The target was small ribosomal subunit protein eS27 from Methanopyrus kandleri.

Target sequence (residues named without a prefix): MDEKRFLKRFTESDLVPQPRSRFLRVECVDCGNEQIIFGNASTEVKCHICGRTLAKPTGGKAKILTKIKEVLE

Starting antibody Fv (heavy chain H: and light chain L:, each numbered sequentially): VH: EVQLVQSGAEVKKPGSSVKVSCKASGGSFSKSVISWVRQAPGQGLEWMGGISPSAGVTNYAQKFQGRVTITADESTSTAYMELSSLRSEDTAVYYCARFDFEGDELDTSWGQGTLVTVSS VL: NFMLTQPHSVSESPGKTVTISCTRSSGSIDSRPVYWYQQRPGSAPTTVIYRGDERPSGVPDRFSGSIDSSSNSASLTISGLKTEDEADYYCQSFGRGKDPIVFGGGTKLTVL

Backbone model:
Amino acid sequence: MDEKRFLKRFTESDLVPQPRSRFLRVECVDCGNEQIIFGNASTEVKCHICGRTLAKPTGGKAKILTKIKEVLE
Amino acid sequence: EVQLVQSGAEVKKPGSSVKVSCKASGGSFSKSVISWVRQAPGQGLEWMGGISPSAGVTNYAQKFQGRVTITADESTSTAYMELSSLRSEDTAVYYCARFDFEGDELDTSWGQGTLVTVSS
Amino acid sequence: NFMLTQPHSVSESPGKTVTISCTRSSGSIDSRPVYWYQQRPGSAPTTVIYRGDERPSGVPDRFSGSIDSSSNSASLTISGLKTEDEADYYCQSFGRGKDPIVFGGGTKLTVL
């Protein structure tokens, strides 16, 4: 997997749209922790380090509240 | 309000292990991050590691990698920290702390601390 | 990684205002949130500020936090000092890599 370097700071407008049913590598907007989340998460997703909410479920495509570094396949 | 209650003080010999528990009551345990922080006598706070119980993900400070194991039991809302190969410099008060966000507001609490004394 | 440097001690009279500094050694203080903890003698820490300037529920508004980019530091300000504010205070921020959480060395506040 080629992990491209992304800008570390995004506005929420930079995060739309995302593919359904894909895994995303994200960077926590607060603490900078990188983790992989599911783009269609059915529950709230929290940062593993600081507890910041990174995604909220919407019944389909999750609302991503943080910086997407990479879409994984 | 969420309270964190830790297991009682322990006296240990060098080379042994200690396992400290941290039981949460009230609030959401599974969606929180539980951190473990220690404080040697007269010293400052030192992060040891943490766990996200719902994700089953642990993170360890480099200093403790290989000696510390952090686990959680969602059915009892209890986190555990086990420190092995104890040395006298591991004498400290060990705290658990819970961090959880509802929107942008932090819901946080700290356990009362557990004194672990390592004496030869 | 980085260090957070605090004064070892500060003191001030009741009713007055004190400021405790927290200087980051590398990387920008603005790049990651700063938390502040109060630890009264013989007690567990409690969180008094998160994200540089936010207060958890129940923390008096005389506690405030700020960030100064020019000195690469965060500050905890306590106004209207009370004797109950006598405690150790720690700042904490986040870094990259294997040690994502870093505490400052702590500041003993004496209220005389």

Every structure and outcome here came from a computational prediction, and none from a measurement.

## Candidate 1

We began with H:D100->G / H:F101->Y / L:P33->A, which scored below the starting design, our first reference. Originally, H:D100 formed a salt bridge with target K46, H:F101 lay against G51 and R52, and L:P33 touched D30. The new binder could not be placed reliably, so its contacts offered no explanation.

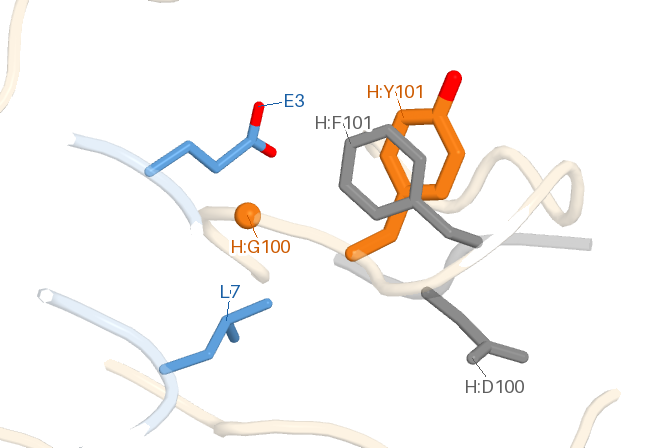
H:F101->Y / H:D100->G near target E3 and L7, with the old binder overlaid on the new pose, old side chains gray, new ones orange and target residues blue. Only one of the repeated predictions is pictured each time, with dashes for its possible hydrogen bonds; the description keeps to bonds found in a majority of the models.

## Candidate 2

H:K31->T / H:A55->S / L:R96->K was slightly favored by the calculation and became the reference. In CDR-H1, a lysine that grazed target K46 gave way to a threonine whose backbone hydrogen-bonded to it. Removing a positive charge beside K46 may have helped, although no replacement was tested alone. H:S55 still only brushed H48, and L:K96 had no lasting partner.

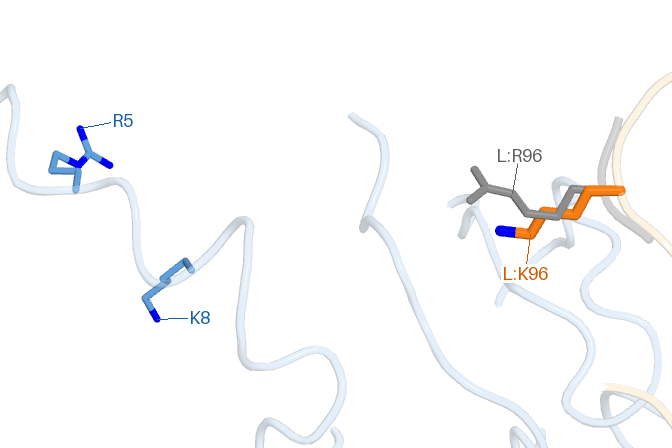
L:R96->K, with target R5 and K8.

## Candidate 3

Next, H:T31->Y / H:E102->N / L:P33->K scored far below the reference. H:T31 had bonded to K46 and L:P33 had rested on D30, while H:E102 had made no consistent contact. With no dependable model of the new complex, the cause stayed open.

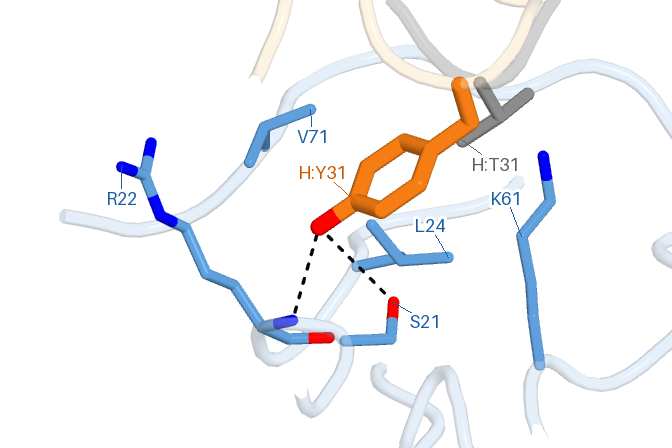
H:T31->Y near target S21, R22 and L24, with the old binder overlaid on the new pose.

## Candidate 4

The calculation disfavored H:T31->S / H:V57->T / L:R32->Y. Both heavy-chain positions kept their contacts, with K46 and H48 respectively. In CDR-L1, the tyrosine still touched C31 but lacked the arginine's hydrogen bond to its backbone. That loss plausibly outweighed new polar contacts elsewhere with H48 and E34.

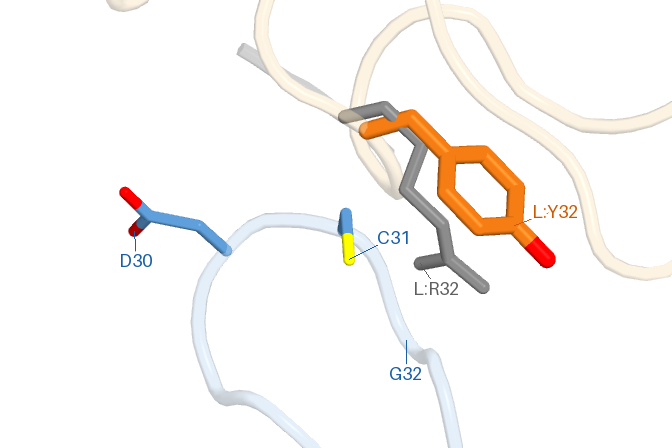
L:R32->Y beside target D30, C31 and G32.

## Candidate 5

H:T108->D / L:P33->A scored above the reference, and both replacements were carried forward. Consider the backbone here. Proline has no amide hydrogen to donate, whereas alanine does, and L:A33 added a backbone-to-backbone hydrogen bond with D30. Its neighbor L:R32 also gained contact with G32. Since H:108 held no steady contact in either form, alanine seemed the likelier contributor.

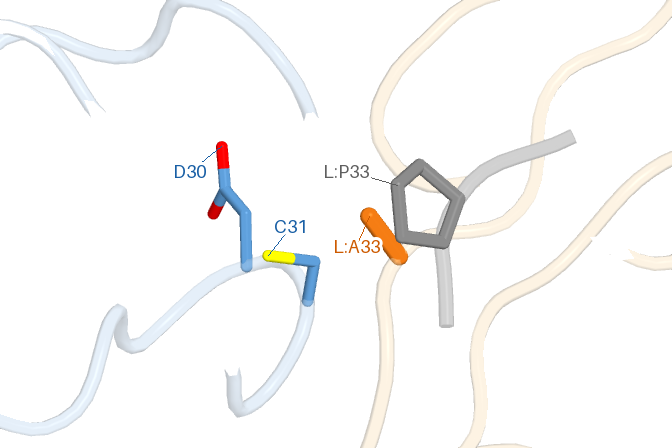
L:P33->A beside target D30 and C31.

## Candidate 6

H:V57->T / H:D100->G / H:F101->Y came in below the new reference. Threonine and tyrosine preserved their predecessors' contacts. Glycine, however, gave up the CDR-H3 salt bridge to K46 and only skimmed G51, while H:V33 slipped off I49. The missing carboxylate was the natural suspect, and glycine may also have loosened the loop.

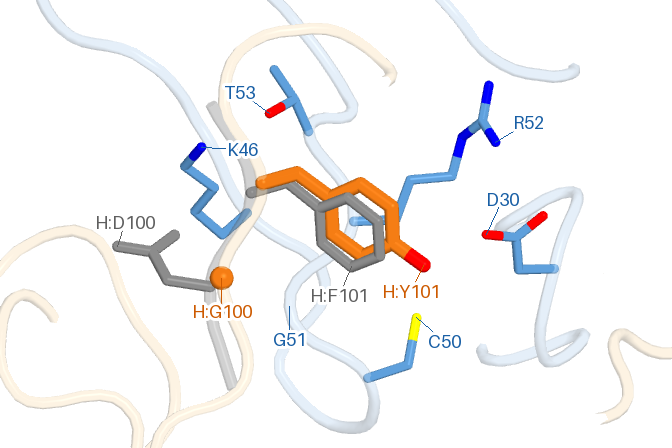
H:F101->Y / H:D100->G, with target K46, G51 and R52.

## Candidate 7

H:S52->Y / H:D104->K / L:F94->V was strongly disfavored. In CDR-L3, the phenylalanine ring had spanned C31, I49 and C50, but valine reached only C31. Reversing the charge at H:104 removed a salt bridge with R52. H:Y52 kept H48 and added K46, apparently too little to compensate.

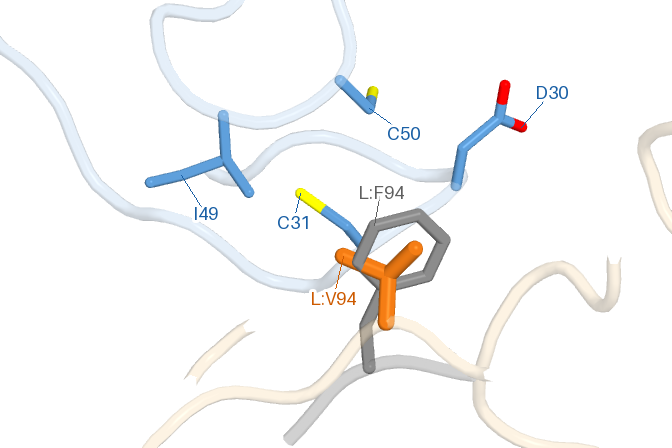
L:F94->V among target C31, I49 and C50.

## Candidate 8

With H:V33->L / L:F94->L / L:K96->Y, the design scored far below the reference. H:V33 and L:F94 had both pressed against I49, while L:K96 had no regular partner. Perhaps that patch needed a particular shape as well as hydrophobicity, but the new pose was too uncertain to tell.

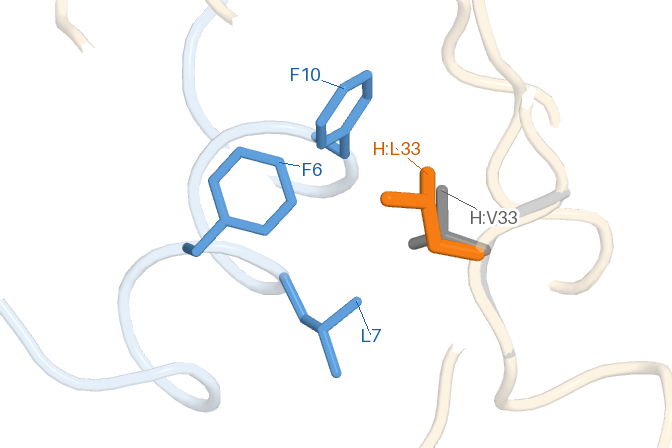
H:V33->L near target F6, L7 and F10, with the old binder overlaid on the new pose.

## Candidate 9

H:T31->K / L:A33->P / L:K96->R, all returns to starting residues, was disfavored. Proline removed the backbone bond to D30. H:K31 gained a salt bridge with E44 but sat against the like-charged K46, and L:R96 merely grazed E27. Either the lost bond or the repulsion could have contributed.

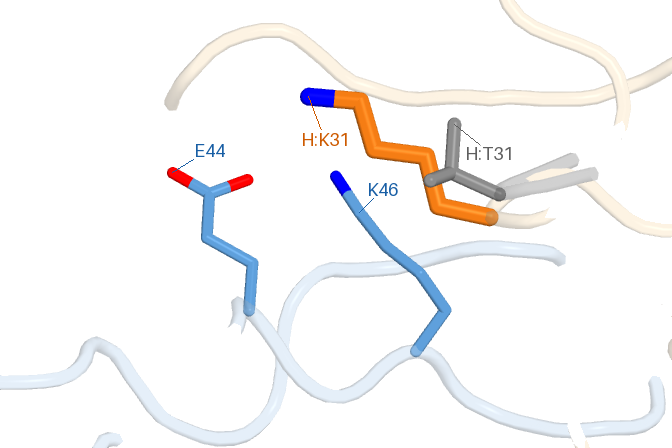
H:T31->K beside target E44 and K46.

## Candidate 10

H:F101->D / L:K96->L scored below the reference. You might have expected otherwise from the contacts: aspartate formed salt bridges with K46 and R52 and hydrogen bonds with T53, and leucine reached G32. But the ring's contact with G51 vanished, and both H:V33 and L:F94 left I49. Charged groups pay to shed water, so the new bonds may not have repaid the lost packing.

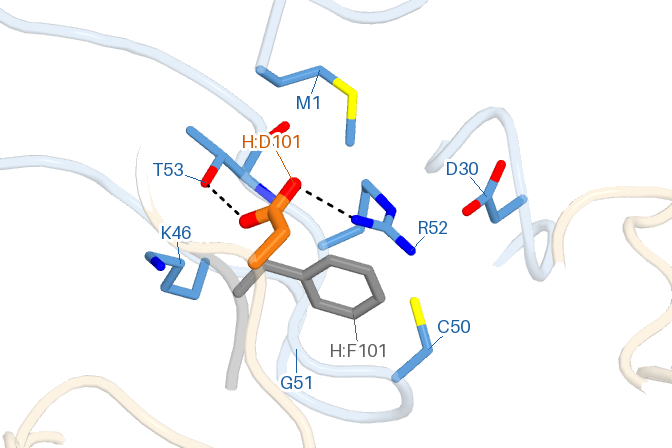
H:F101->D among target K46, G51, R52 and T53.

## Candidate 11

The calculation strongly disfavored H:V33->R / L:R51->L / L:F94->Y. These replacements put more polar groups at two positions that had touched I49, and removed the CDR-L2 arginine that had paired with D30. Any could have hurt; no trustworthy pose emerged to distinguish them.

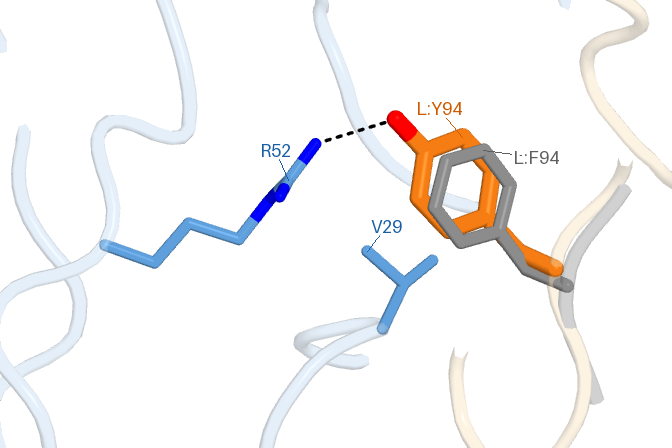
L:F94->Y near target V29 and R52, with the old binder overlaid on the new pose.

## Candidate 12

H:V33->M / H:F101->Q / L:G95->M scored far below the reference. H:M33 exchanged I49 for G51, and H:Q101 traded the ring's packing against G51 and R52 for a bond to T53. L:M95 found no stable partner, and L:R32 let go of C31 and G32. The damage appeared to be spread across both chains.

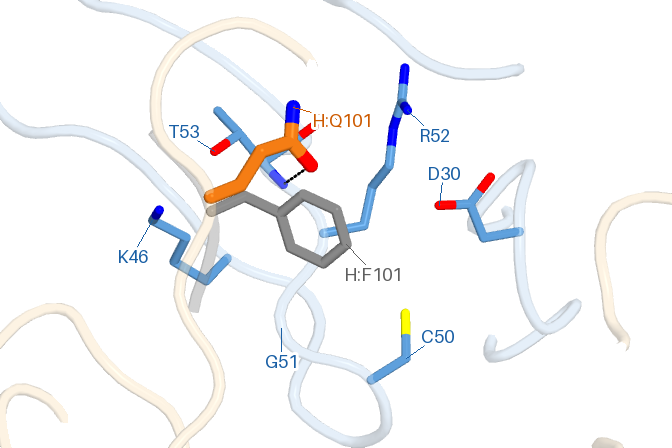
H:F101->Q, with target K46, G51, R52 and T53.

## Candidate 13

H:D104->N / L:A33->R / L:K96->L was disfavored by the calculation. Asparagine reduced the R52 salt bridge to a hydrogen bond, and leucine touched G32. L:R33 reached E27 for a salt bridge but lost the backbone bond to D30, while L:R32 lost C31 and G32. The long new side chain may have displaced its neighbor.

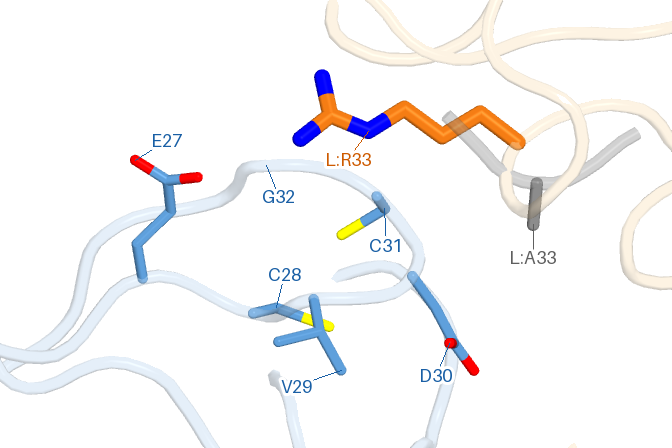
L:A33->R beside target E27, D30, C31 and G32.

## Candidate 14

H:F101->W / L:A33->R also scored below the reference. Tryptophan still covered G51 and R52, but a bond to the C50 backbone replaced the one to K46. Notice that L:R33 again gained E27 as the CDR-L1 bonds to D30 and C31 disappeared, which suggested a poor trade.

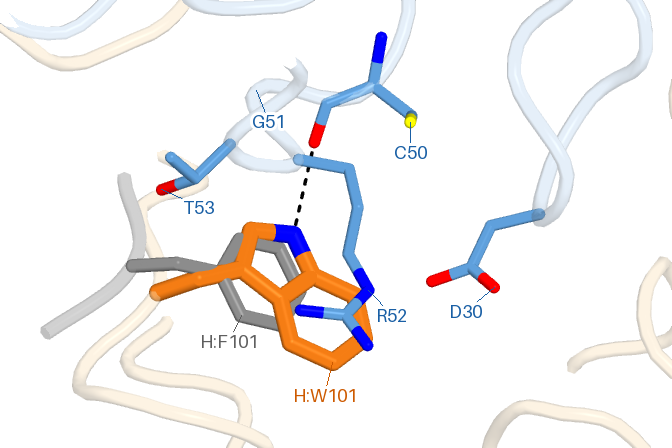
H:F101->W beside target C50, G51 and R52.

## Candidate 15

H:T31->S / H:F101->Y / L:K96->R scored about level with the reference, which stayed in place. Serine brushed K46 as threonine had, and tyrosine reproduced phenylalanine's contacts. L:R96 gained salt bridges with E27 and E34, perhaps offset by its approach to K69.

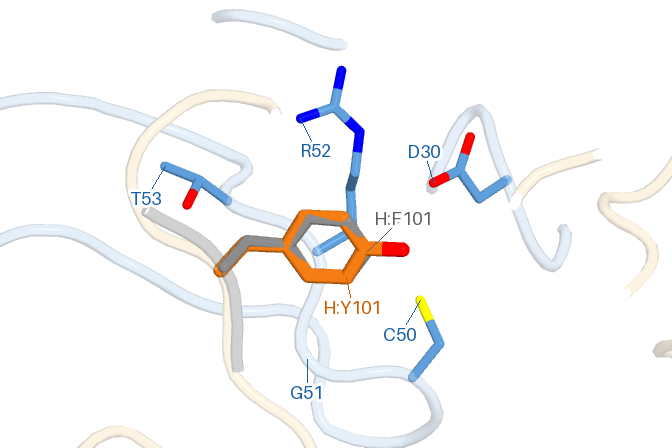
H:F101->Y, with target C50, G51 and R52.

## Candidate 16

H:S54->E / H:F101->Y / H:G103->D was favored and became the reference. Tyrosine kept the backbone bond to K46 and the contacts with G51 and R52. H:E54 came just within reach of T43, and H:D103 grazed K56, as glycine had. The added negative charge may have suited this lysine-bearing surface, but such faint contacts did not explain the gain.

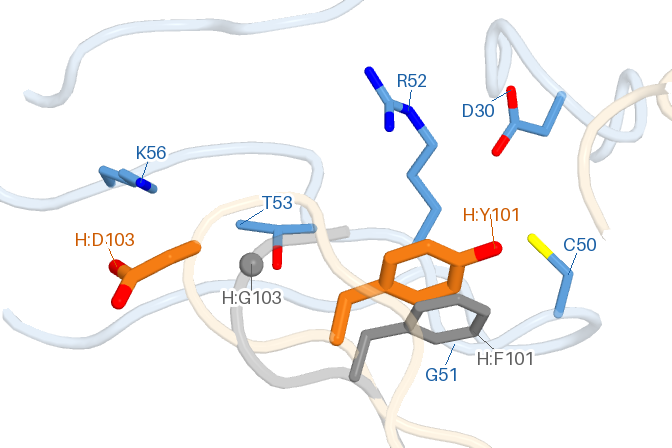
H:F101->Y / H:G103->D, with target G51, R52, T53 and K56.

## Candidate 17

H:D103->G / L:A33->P scored below that reference. Glycine exchanged a glancing contact with K56 for a backbone bond to R52. Proline once more erased the backbone bond to D30, and L:R32 lost G32. This fitted a preference for alanine, though losing the aspartate may also have mattered.

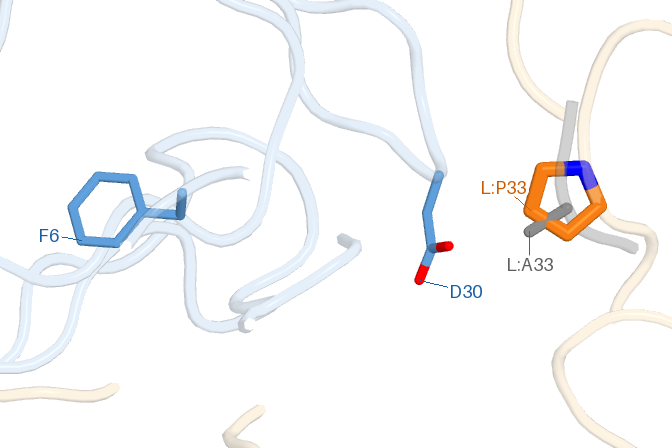
L:A33->P, with target F6 and D30.

## What the predictions favored

The best design was candidate 16, which scored far above the start, with moderate confidence in its predicted interface. It carried H:K31->T / H:S54->E / H:A55->S / H:F101->Y / H:G103->D / H:T108->D / L:P33->A / L:R96->K.

Final sequence: VH: EVQLVQSGAEVKKPGSSVKVSCKASGGSFSTSVISWVRQAPGQGLEWMGGISPESGVTNYAQKFQGRVTITADESTSTAYMELSSLRSEDTAVYYCARFDYEDDELDDSWGQGTLVTVSS VL: NFMLTQPHSVSESPGKTVTISCTRSSGSIDSRAVYWYQQRPGSAPTTVIYRGDERPSGVPDRFSGSIDSSSNSASLTISGLKTEDEADYYCQSFGKGKDPIVFGGGTKLTVL

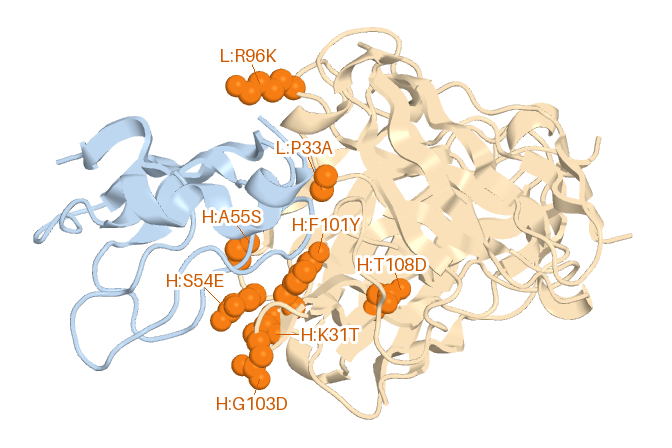
The final complex, with the target pale blue, the binder pale orange and side chains changed from the start as orange spheres.

So what did this target want? First, the predictions favored close packing around H48 and I49, with a compact valine at H:33 and phenylalanine at L:94. H:S52 and H:V57 flanked H48, while H:N59, L:P100 and L:I101 surrounded I49.

Second, they favored an acid at H:100 facing K46, and phenylalanine or tyrosine at H:101 across G51 and R52. Extra acids at H:54 and H:103 accompanied a gain, though neither was isolated.

Third, they favored hydrogen bonds to the target backbone at D30 and C31, from a small alanine at L:33 and arginine at L:32, with L:R51 pairing with the D30 side chain.

Because replacements came in groups, the warnings remained inferences. The predictions argued against proline or long basic residues at L:33, glycine at H:100, losing the ring at H:101, and reshaping the side chains around I49. New salt bridges repeatedly failed to rescue candidates that had given up packing or backbone bonds.